The target is a single-stranded DNA-binding protein from an unclassified Nocardioides.

Target sequence: MSANTVRLVGRLSEAPAERVLPSDAVMCTFALVVDRLDTQLVSRQRVDVLPCVAWSGRVRRQARGWSAGDVIEISGALRKRFFRTKTGATGSRMEVEVATARRLRKVAA

Starting binder: EHTIKIKAASFKLVGDKAYITISIDVDGKEYSYDFENVDAVEDEPGVYLVKGTIGNVTVTADLDENENELYIEVDYDGLVDSITIPLKDVEIIR

Here is the predicted structure of the unmutated complex.
């Protein structure tokens, strides 16, 4: 038995972006800014900026209505994506693949 | 400190017009809204989008026949709540 579940609540750093891949799949990307609750540590990093990706029509349609600063709740899974660098080396990054989302707060412009 | 919760919601689609009843609790007070005769716009095959506004309350609905779900979002002065309703509980009259 394995498990890979993520739940995040954070604010958008900017409006989500959509991209059509060569396969004709439509990809929605956004970054969630999530506060750290480190109250007693000497740490300069106050937030994590977590990259999110969504593929479903439902989530993509929701995301078209989101703006920078909106508070979003998502659930999904943590995914490791591999890629090639310009020098041919293999790089990787962690992303949250969003299964569901909803807006908790809209910010006034 | 401020809260919003959807307490009840209903949705009916008659042709290209939607009817939405929504009850919300905002900071312990209940409010009810009837959105009548609101245009339902087909965004893509099987997906209908509805948006209605009464005063400071905006409701949006995303009826997705392909996923068999209805998603409703209510916005009360920037406080947002949402609910997902299975399509079997939605009345559609063509």
């Amino acid at each position: 038995m394995s498990a890979n579940t993520v739940r995040l609540v954070g604010r958008l750093s900017e409006a989500p972006a959509e991209r059509v891949l060569p396969s004709d799949a439509v990809m929605c990307t956004f970054a969630l800014v999530v506060d750290r609750l480190d109250t007693q540590l000497v740490s300069r990093q106050r937030v994590d900026v977590l990259p999110c990706v969504a593929w479903s029509g439902r989530v993509r349609r929701q995301a078209r209505g989101w703006s920078a600063g909106d508070v979003i709740e998502i659930s999904g899974a943590l995914r490791k994506r591999f890629f090639r660098t310009k020098t041919g080396a293999t790089g990787s990054r962690m992303e949250v693949e969003v299964a569901t989302a909803r807006r908790l707060r809209k910010v006034a412009a | 400190e401020h809260t919003i919760k959807i307490k009840a919601a209903s949705f009916k689609l008659v042709g290209d017009k939607a009817y939405i009843t929504i009850s919300i609790d905002v900071d312990g007070k209940e409010y009810s809204y009837d959105f009548e005769n609101v245009d339902a716009v087909e965004d893509e095959p099987g997906v209908y989008l509805v948006k209605g506004t009464i005063g400071n309350v905006t409701v949006t609905a995303d009826l997705d026949e392909n996923e068999n779900e209805l998603y409703i979002e209510v916005d009360y002065d920037g406080l947002v709540d949402s609910i997902t309703i299975p399509l079997k509980d939605v009345e559609i009259i063509r």

All structures and binding changes described here were predicted by computation, and none was observed in an experiment.

The first round introduced D62S/S82Q into the binder, and predicted affinity decreased sharply. Binder D62 had formed a salt bridge with target R61, while S82 only grazed target R102. The variant could not be placed reliably on the target. Removing a carboxylate beside an arginine was a plausible cause, though the glutamine may have contributed. The starting design remained the incumbent.

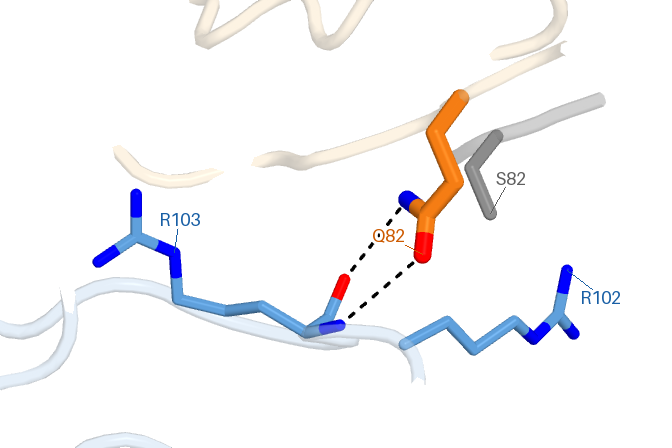
S82Q near target R102 and R103, with the old side chain in gray, the new one in orange and target residues in blue. Here and below, any dashes link polar atoms that lie close in one sampled model; the description keeps to bonds found in a majority of the models.

Y71F, tried alone, was predicted to be helpful. The tyrosine had rested against target Q62 and hydrogen-bonded to it. Phenylalanine gave up that bond but packed against target R58 and R102 as well as Q62. The ring apparently mattered more than its hydroxyl, perhaps because these long polar side chains offered flat and aliphatic surfaces to lie against. Y71F was carried forward.

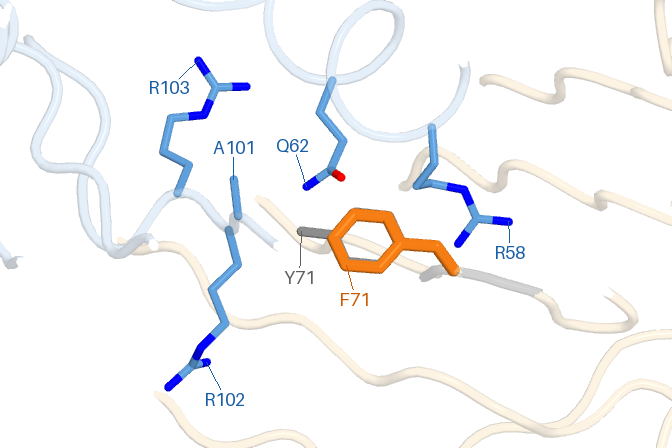
Y71F among target R58, Q62, A101, R102 and R103.

D43E/E73Y ranked far lower than the new incumbent. Binder D43 had made a salt bridge with target R64, whereas the glutamate only brushed target R61. At binder position 73, packing and a salt bridge with target R103 gave way to a hydrogen bond. Binder S82 gained a backbone hydrogen bond to target R102, but G78 lost its backbone pairing with target K106 and D62 stopped packing on target R61. The broken ion pairs probably outweighed the new bonds.

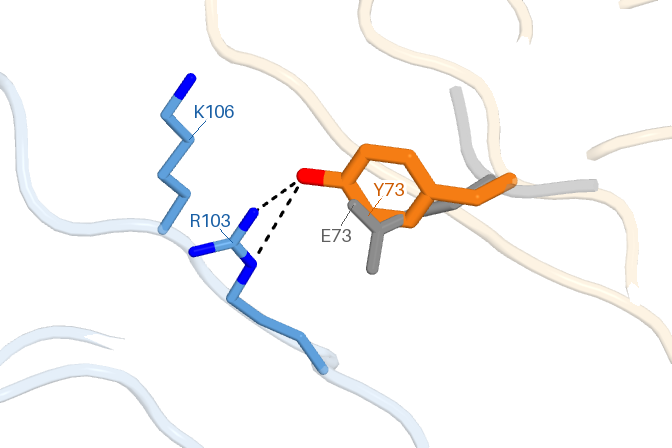
E73Y with target R103 and K106.

The calculation favored E69S/V80I, which became the incumbent. Binder E69 had packed on target R58 and formed a salt bridge with it. Serine held the same arginine through hydrogen bonds, including one involving backbone, and binder D62 also gained a backbone hydrogen bond to it. I80 covered target R103 through K106, as valine had. The shorter residue at 69 may have let the arginine settle closer, but neither substitution was tested alone.

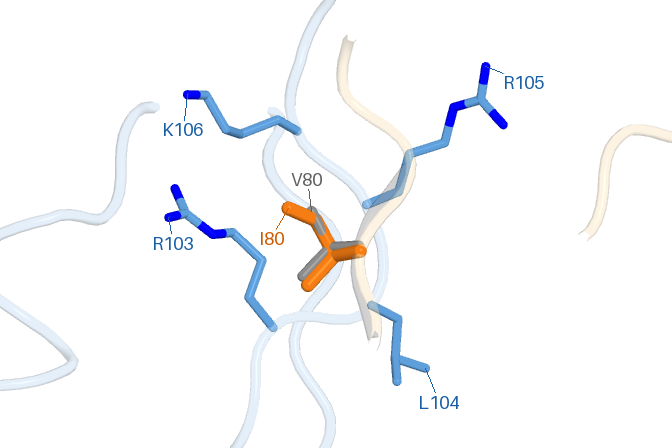
V80I beside target R103, L104, R105 and K106.

With D43L/L70K, predicted affinity fell steeply. By then binder D43 only skimmed target R61 and R64, and L70 had little contact with target R58. The variant had no dependable bound pose. Such light contacts did not explain the result, although both substitutions made the binder more positive near an arginine-rich helix.

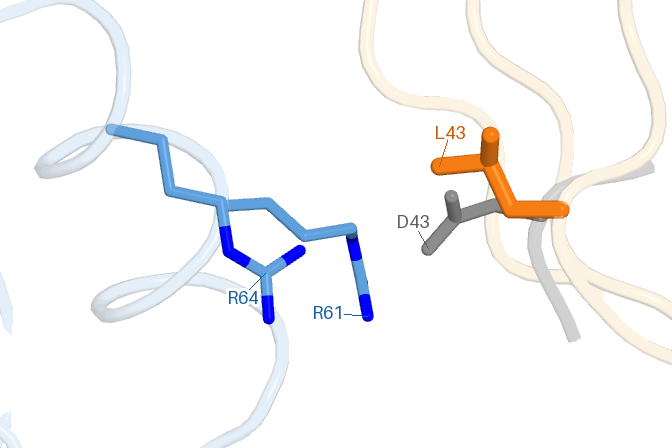
D43L near target R61 and R64.

E73K/D81E was predicted to be very harmful. Binder E73 and D81 had formed salt bridges with target R103 and R102, respectively, and no convincing complex emerged after the change. Placing lysine opposite an arginine seemed the likelier problem, since D81E kept its charge, but the extra length at 81 could not be ruled out.

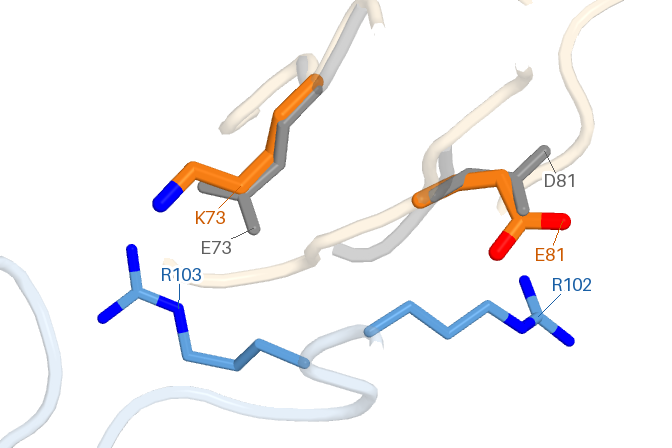
E73K/D81E laid onto the earlier design's pose, with target R102 and R103.

Next came L70V/I80S, which scored above the incumbent and replaced it. Binder position 70 stayed in marginal contact with target R58. S80 packed on only R103 and L104 of the target stretch that isoleucine had covered, but added a backbone-to-backbone hydrogen bond with L104. A smaller side chain may have allowed the strands to pair more closely, though the valine's share was unknown.

Elsewhere, binder E67, E73 and L79 gained packing on target R58, R103 and R105, respectively. Binder D62 lost packing on target R61, and D75 lost its salt bridge with target K106.

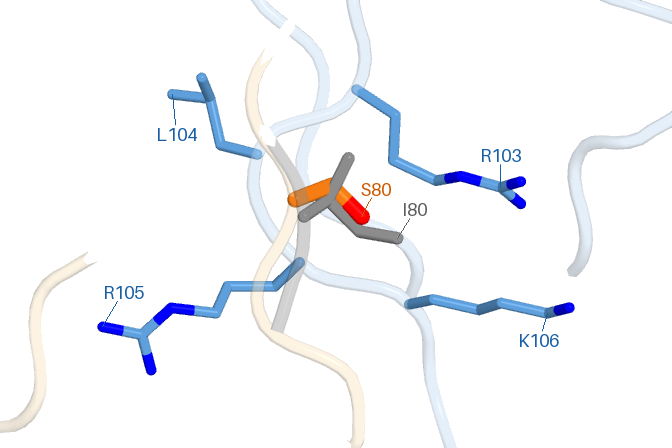
I80S alongside target R103, L104, R105 and K106.

The single substitution L49Y was strongly disfavored by the calculation. Leucine had been at the fringe of target R61, and tyrosine made no lasting contact with the target. Binder E67 also came away from target R58. These small changes hardly accounted for the size of the drop, and the leucine may have been supporting the binder's own structure.

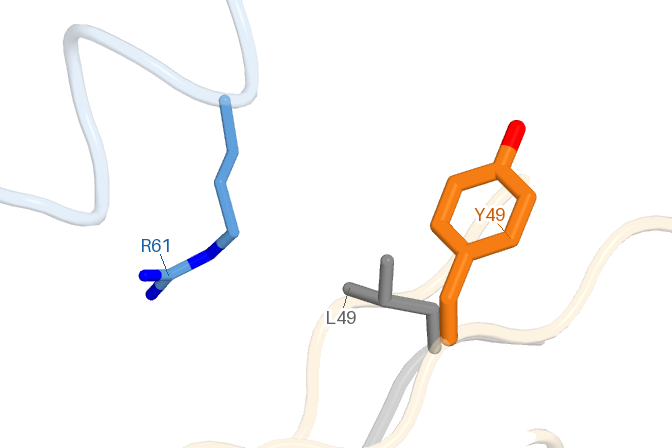
L49Y near target R61.

S69K/V70D scored far below the incumbent. The hydrogen bonds between binder S69 and target R58 disappeared, neither new residue kept steady contact with the target, and E67 lost its packing on R58. A new salt bridge from binder D75 to target R103 did not compensate. Lysine probably repelled R58, while aspartate, a poor strand former, may have unsettled a position that had been hydrophobic.

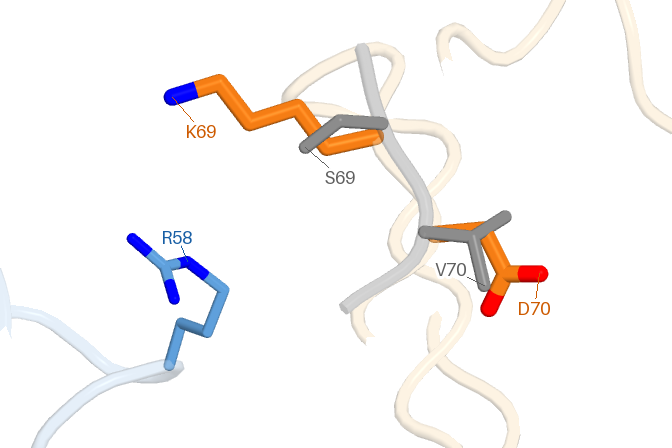
S69K/V70D near target R58.

Predicted affinity also decreased greatly with D64E/S82F. Locally both looked productive: binder E64 formed salt bridges with target R58 and R61 where aspartate had engaged only R61, and F82 packed on target R102, which serine had scarcely reached. However, binder E67, E73 and L79 all lost their packing. The larger side chains may have gained their contacts by displacing the rest of the interface.

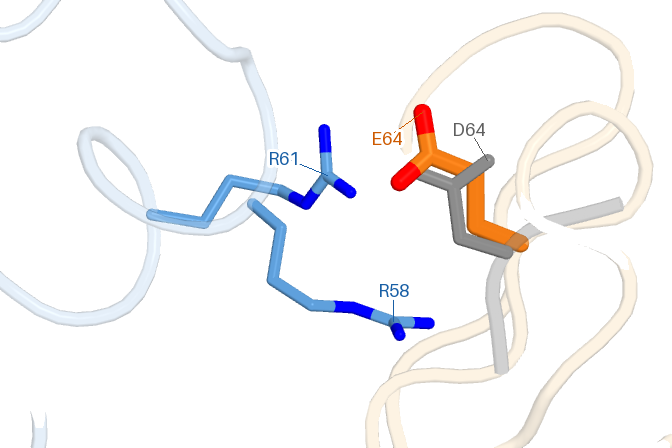
D64E with target R58 and R61.

D62R/S80F ranked much lower, and its position on the target was uncertain. In the incumbent, binder D62 had salt bridges to target R58 and R61 and a backbone hydrogen bond to R58, while S80 paired with the backbone of target L104. Arginine at 62 would have faced like charges, and phenylalanine could have crowded the strand pairing. Either might have been enough.

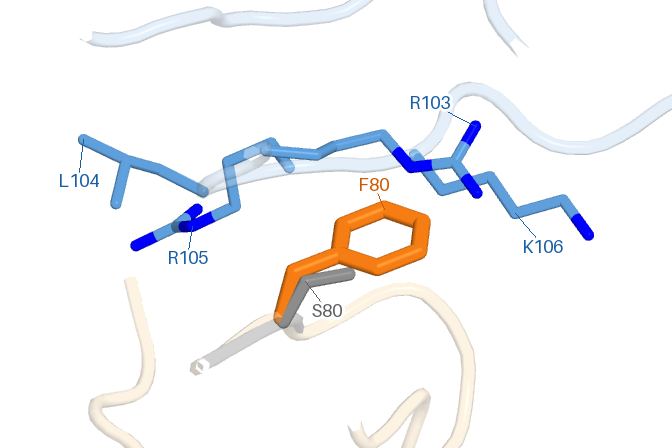
S80F laid onto the earlier design's pose, with target R103, L104, R105 and K106.

I83V was predicted to be harmless, but offered no clear gain and was not kept. Neither isoleucine nor valine at this binder position had a persistent target contact, consistent with a conservative change away from the interface.

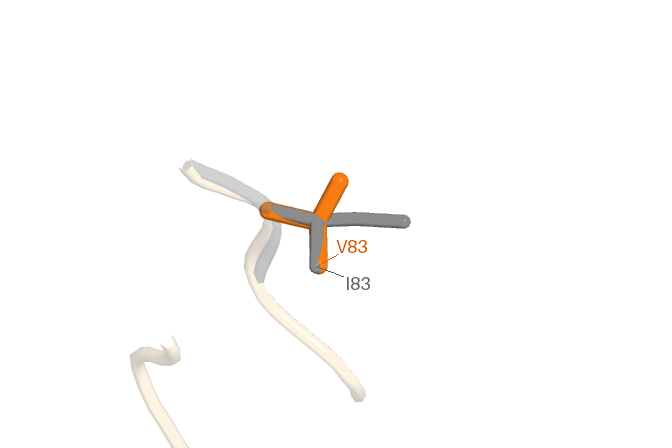
I83V, with no target residue close enough to be drawn.

V47A/L79A left predicted affinity about the same. Binder V47 had packed on target R61 and L79 on target R105, and the alanines kept only slight contact in those areas. Binder D43 and D62 picked up packing on R61, and binder E1 on R105, which may have offset the loss. The incumbent stayed.

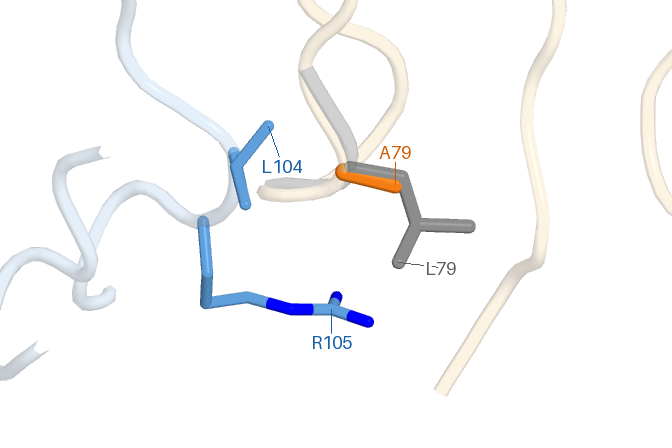
L79A near target L104 and R105.

The calculation heavily disfavored L49E/D75Y. Binder E49 made a salt bridge with target R61 and Y75 packed on target K106, where the previous residues had made only glancing contact. Binder S80 also gained a hydrogen bond to the backbone of target R103. These contacts did not explain the decline. Together with L49Y, it suggested that the leucine was needed for something other than touching the target, although D75Y also removed a negative charge.

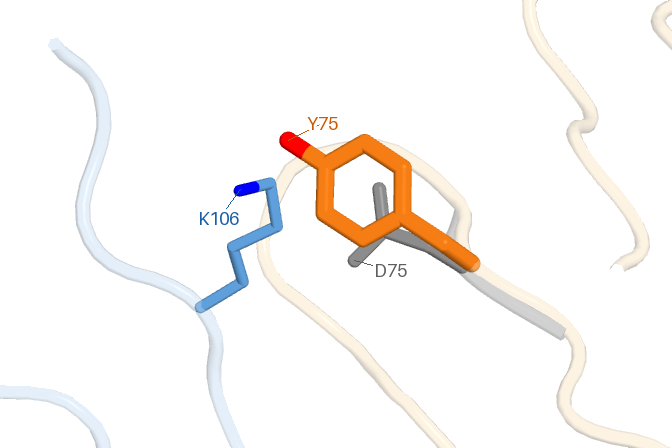
D75Y beside target K106.

D75S/S80G scored below the incumbent. Binder position 75 lost its faint contact with target K106. G80 preserved the backbone hydrogen bond with target L104 but no longer packed on R103 or L104, and binder E73 and L79 lost packing too. Glycine may have left the strand too flexible and sparsely packed, though the lost charge at 75 could also have mattered.

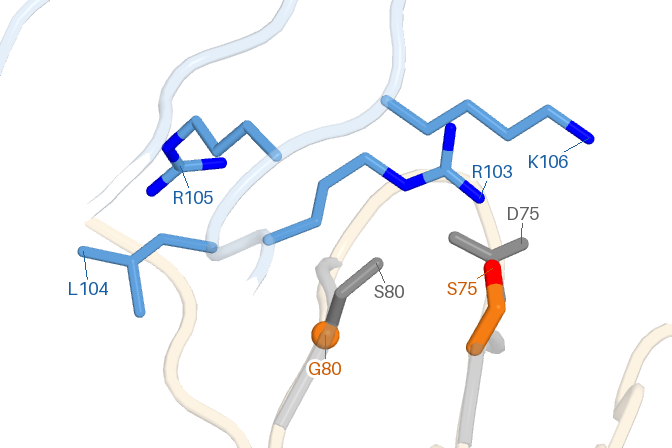
D75S/S80G with target R103, L104, R105 and K106.

L63V/E73D was predicted to be harmful. Binder position 63 remained at the edge of target R58, and E67 lost its packing there. E73 had both packed on target R103 and formed a salt bridge with it, but aspartate hardly reached it. This suggested that length mattered along with charge at 73, although L63V was not separated out.

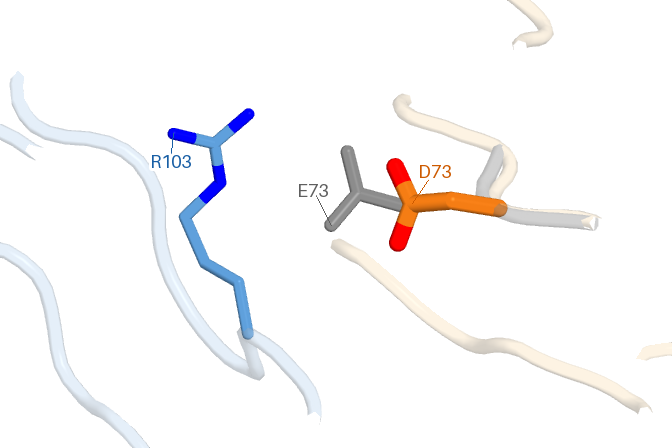
E73D near target R103.

S69D/L79I ranked about level with the incumbent and was not adopted. Binder D69 traded serine's hydrogen bonds to target R58 for a salt bridge, and I79 packed on target R105 as leucine had. Both appeared to be roughly equivalent ways of meeting the same arginines.

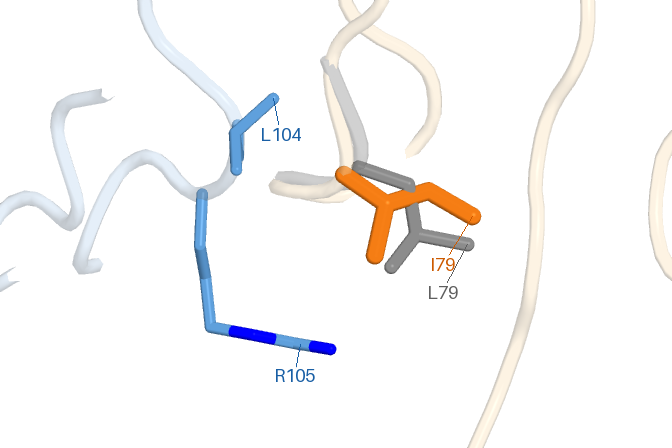
L79I beside target L104 and R105.

The best design overall was therefore the one reached in round seven, carrying E69S/L70V/Y71F/V80S relative to the start. It ranked far higher than the starting binder, and its interface was predicted with confidence.

Final binder: EHTIKIKAASFKLVGDKAYITISIDVDGKEYSYDFENVDAVEDEPGVYLVKGTIGNVTVTADLDENENSVFIEVDYDGLSDSITIPLKDVEIIR

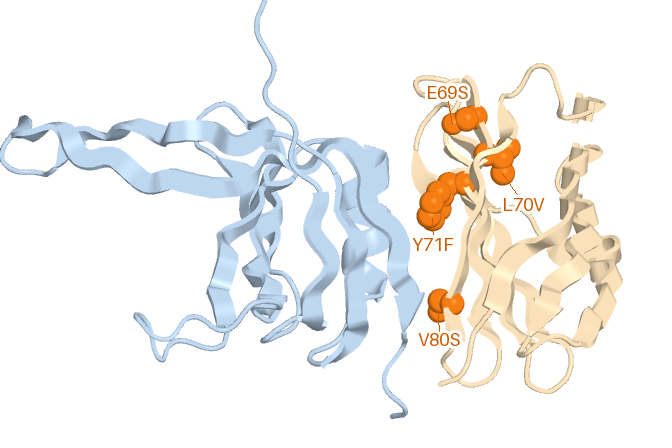
The whole final complex, with the target in pale blue, the binder in pale orange and side chains that differ from the start as orange spheres.

The predictions favored an acidic binder face spanning two basic parts of the target. At the target helix bearing R58, R61 and Q62, binder E44, D62 and D64 supplied salt bridges, E67 packed on R58, and position 69 did well with a short polar side chain, serine or aspartate. Phenylalanine was preferred to tyrosine at binder position 71, the only gain traced to a single substitution.

Along target R102 to K106, the favored arrangement had glutamate at binder position 73 reaching R103, aspartate at 81 meeting R102, and backbone pairing from G78 and S80. Serine at 80 appeared to balance close approach with some packing, since variants carrying glycine or phenylalanine ranked lower. Binder positions 47, 79 and 83 tolerated the aliphatic replacements tried.

The calculations argued against putting lysine or arginine on this face, altering the acids at binder positions 62 and 73, replacing L49, charging position 70 or enlarging position 82. Most of those warnings came from paired substitutions and remained tentative for any one residue. Added local contacts did not reliably raise predicted affinity, and every favored design kept its hold on both the target's helix and its strand.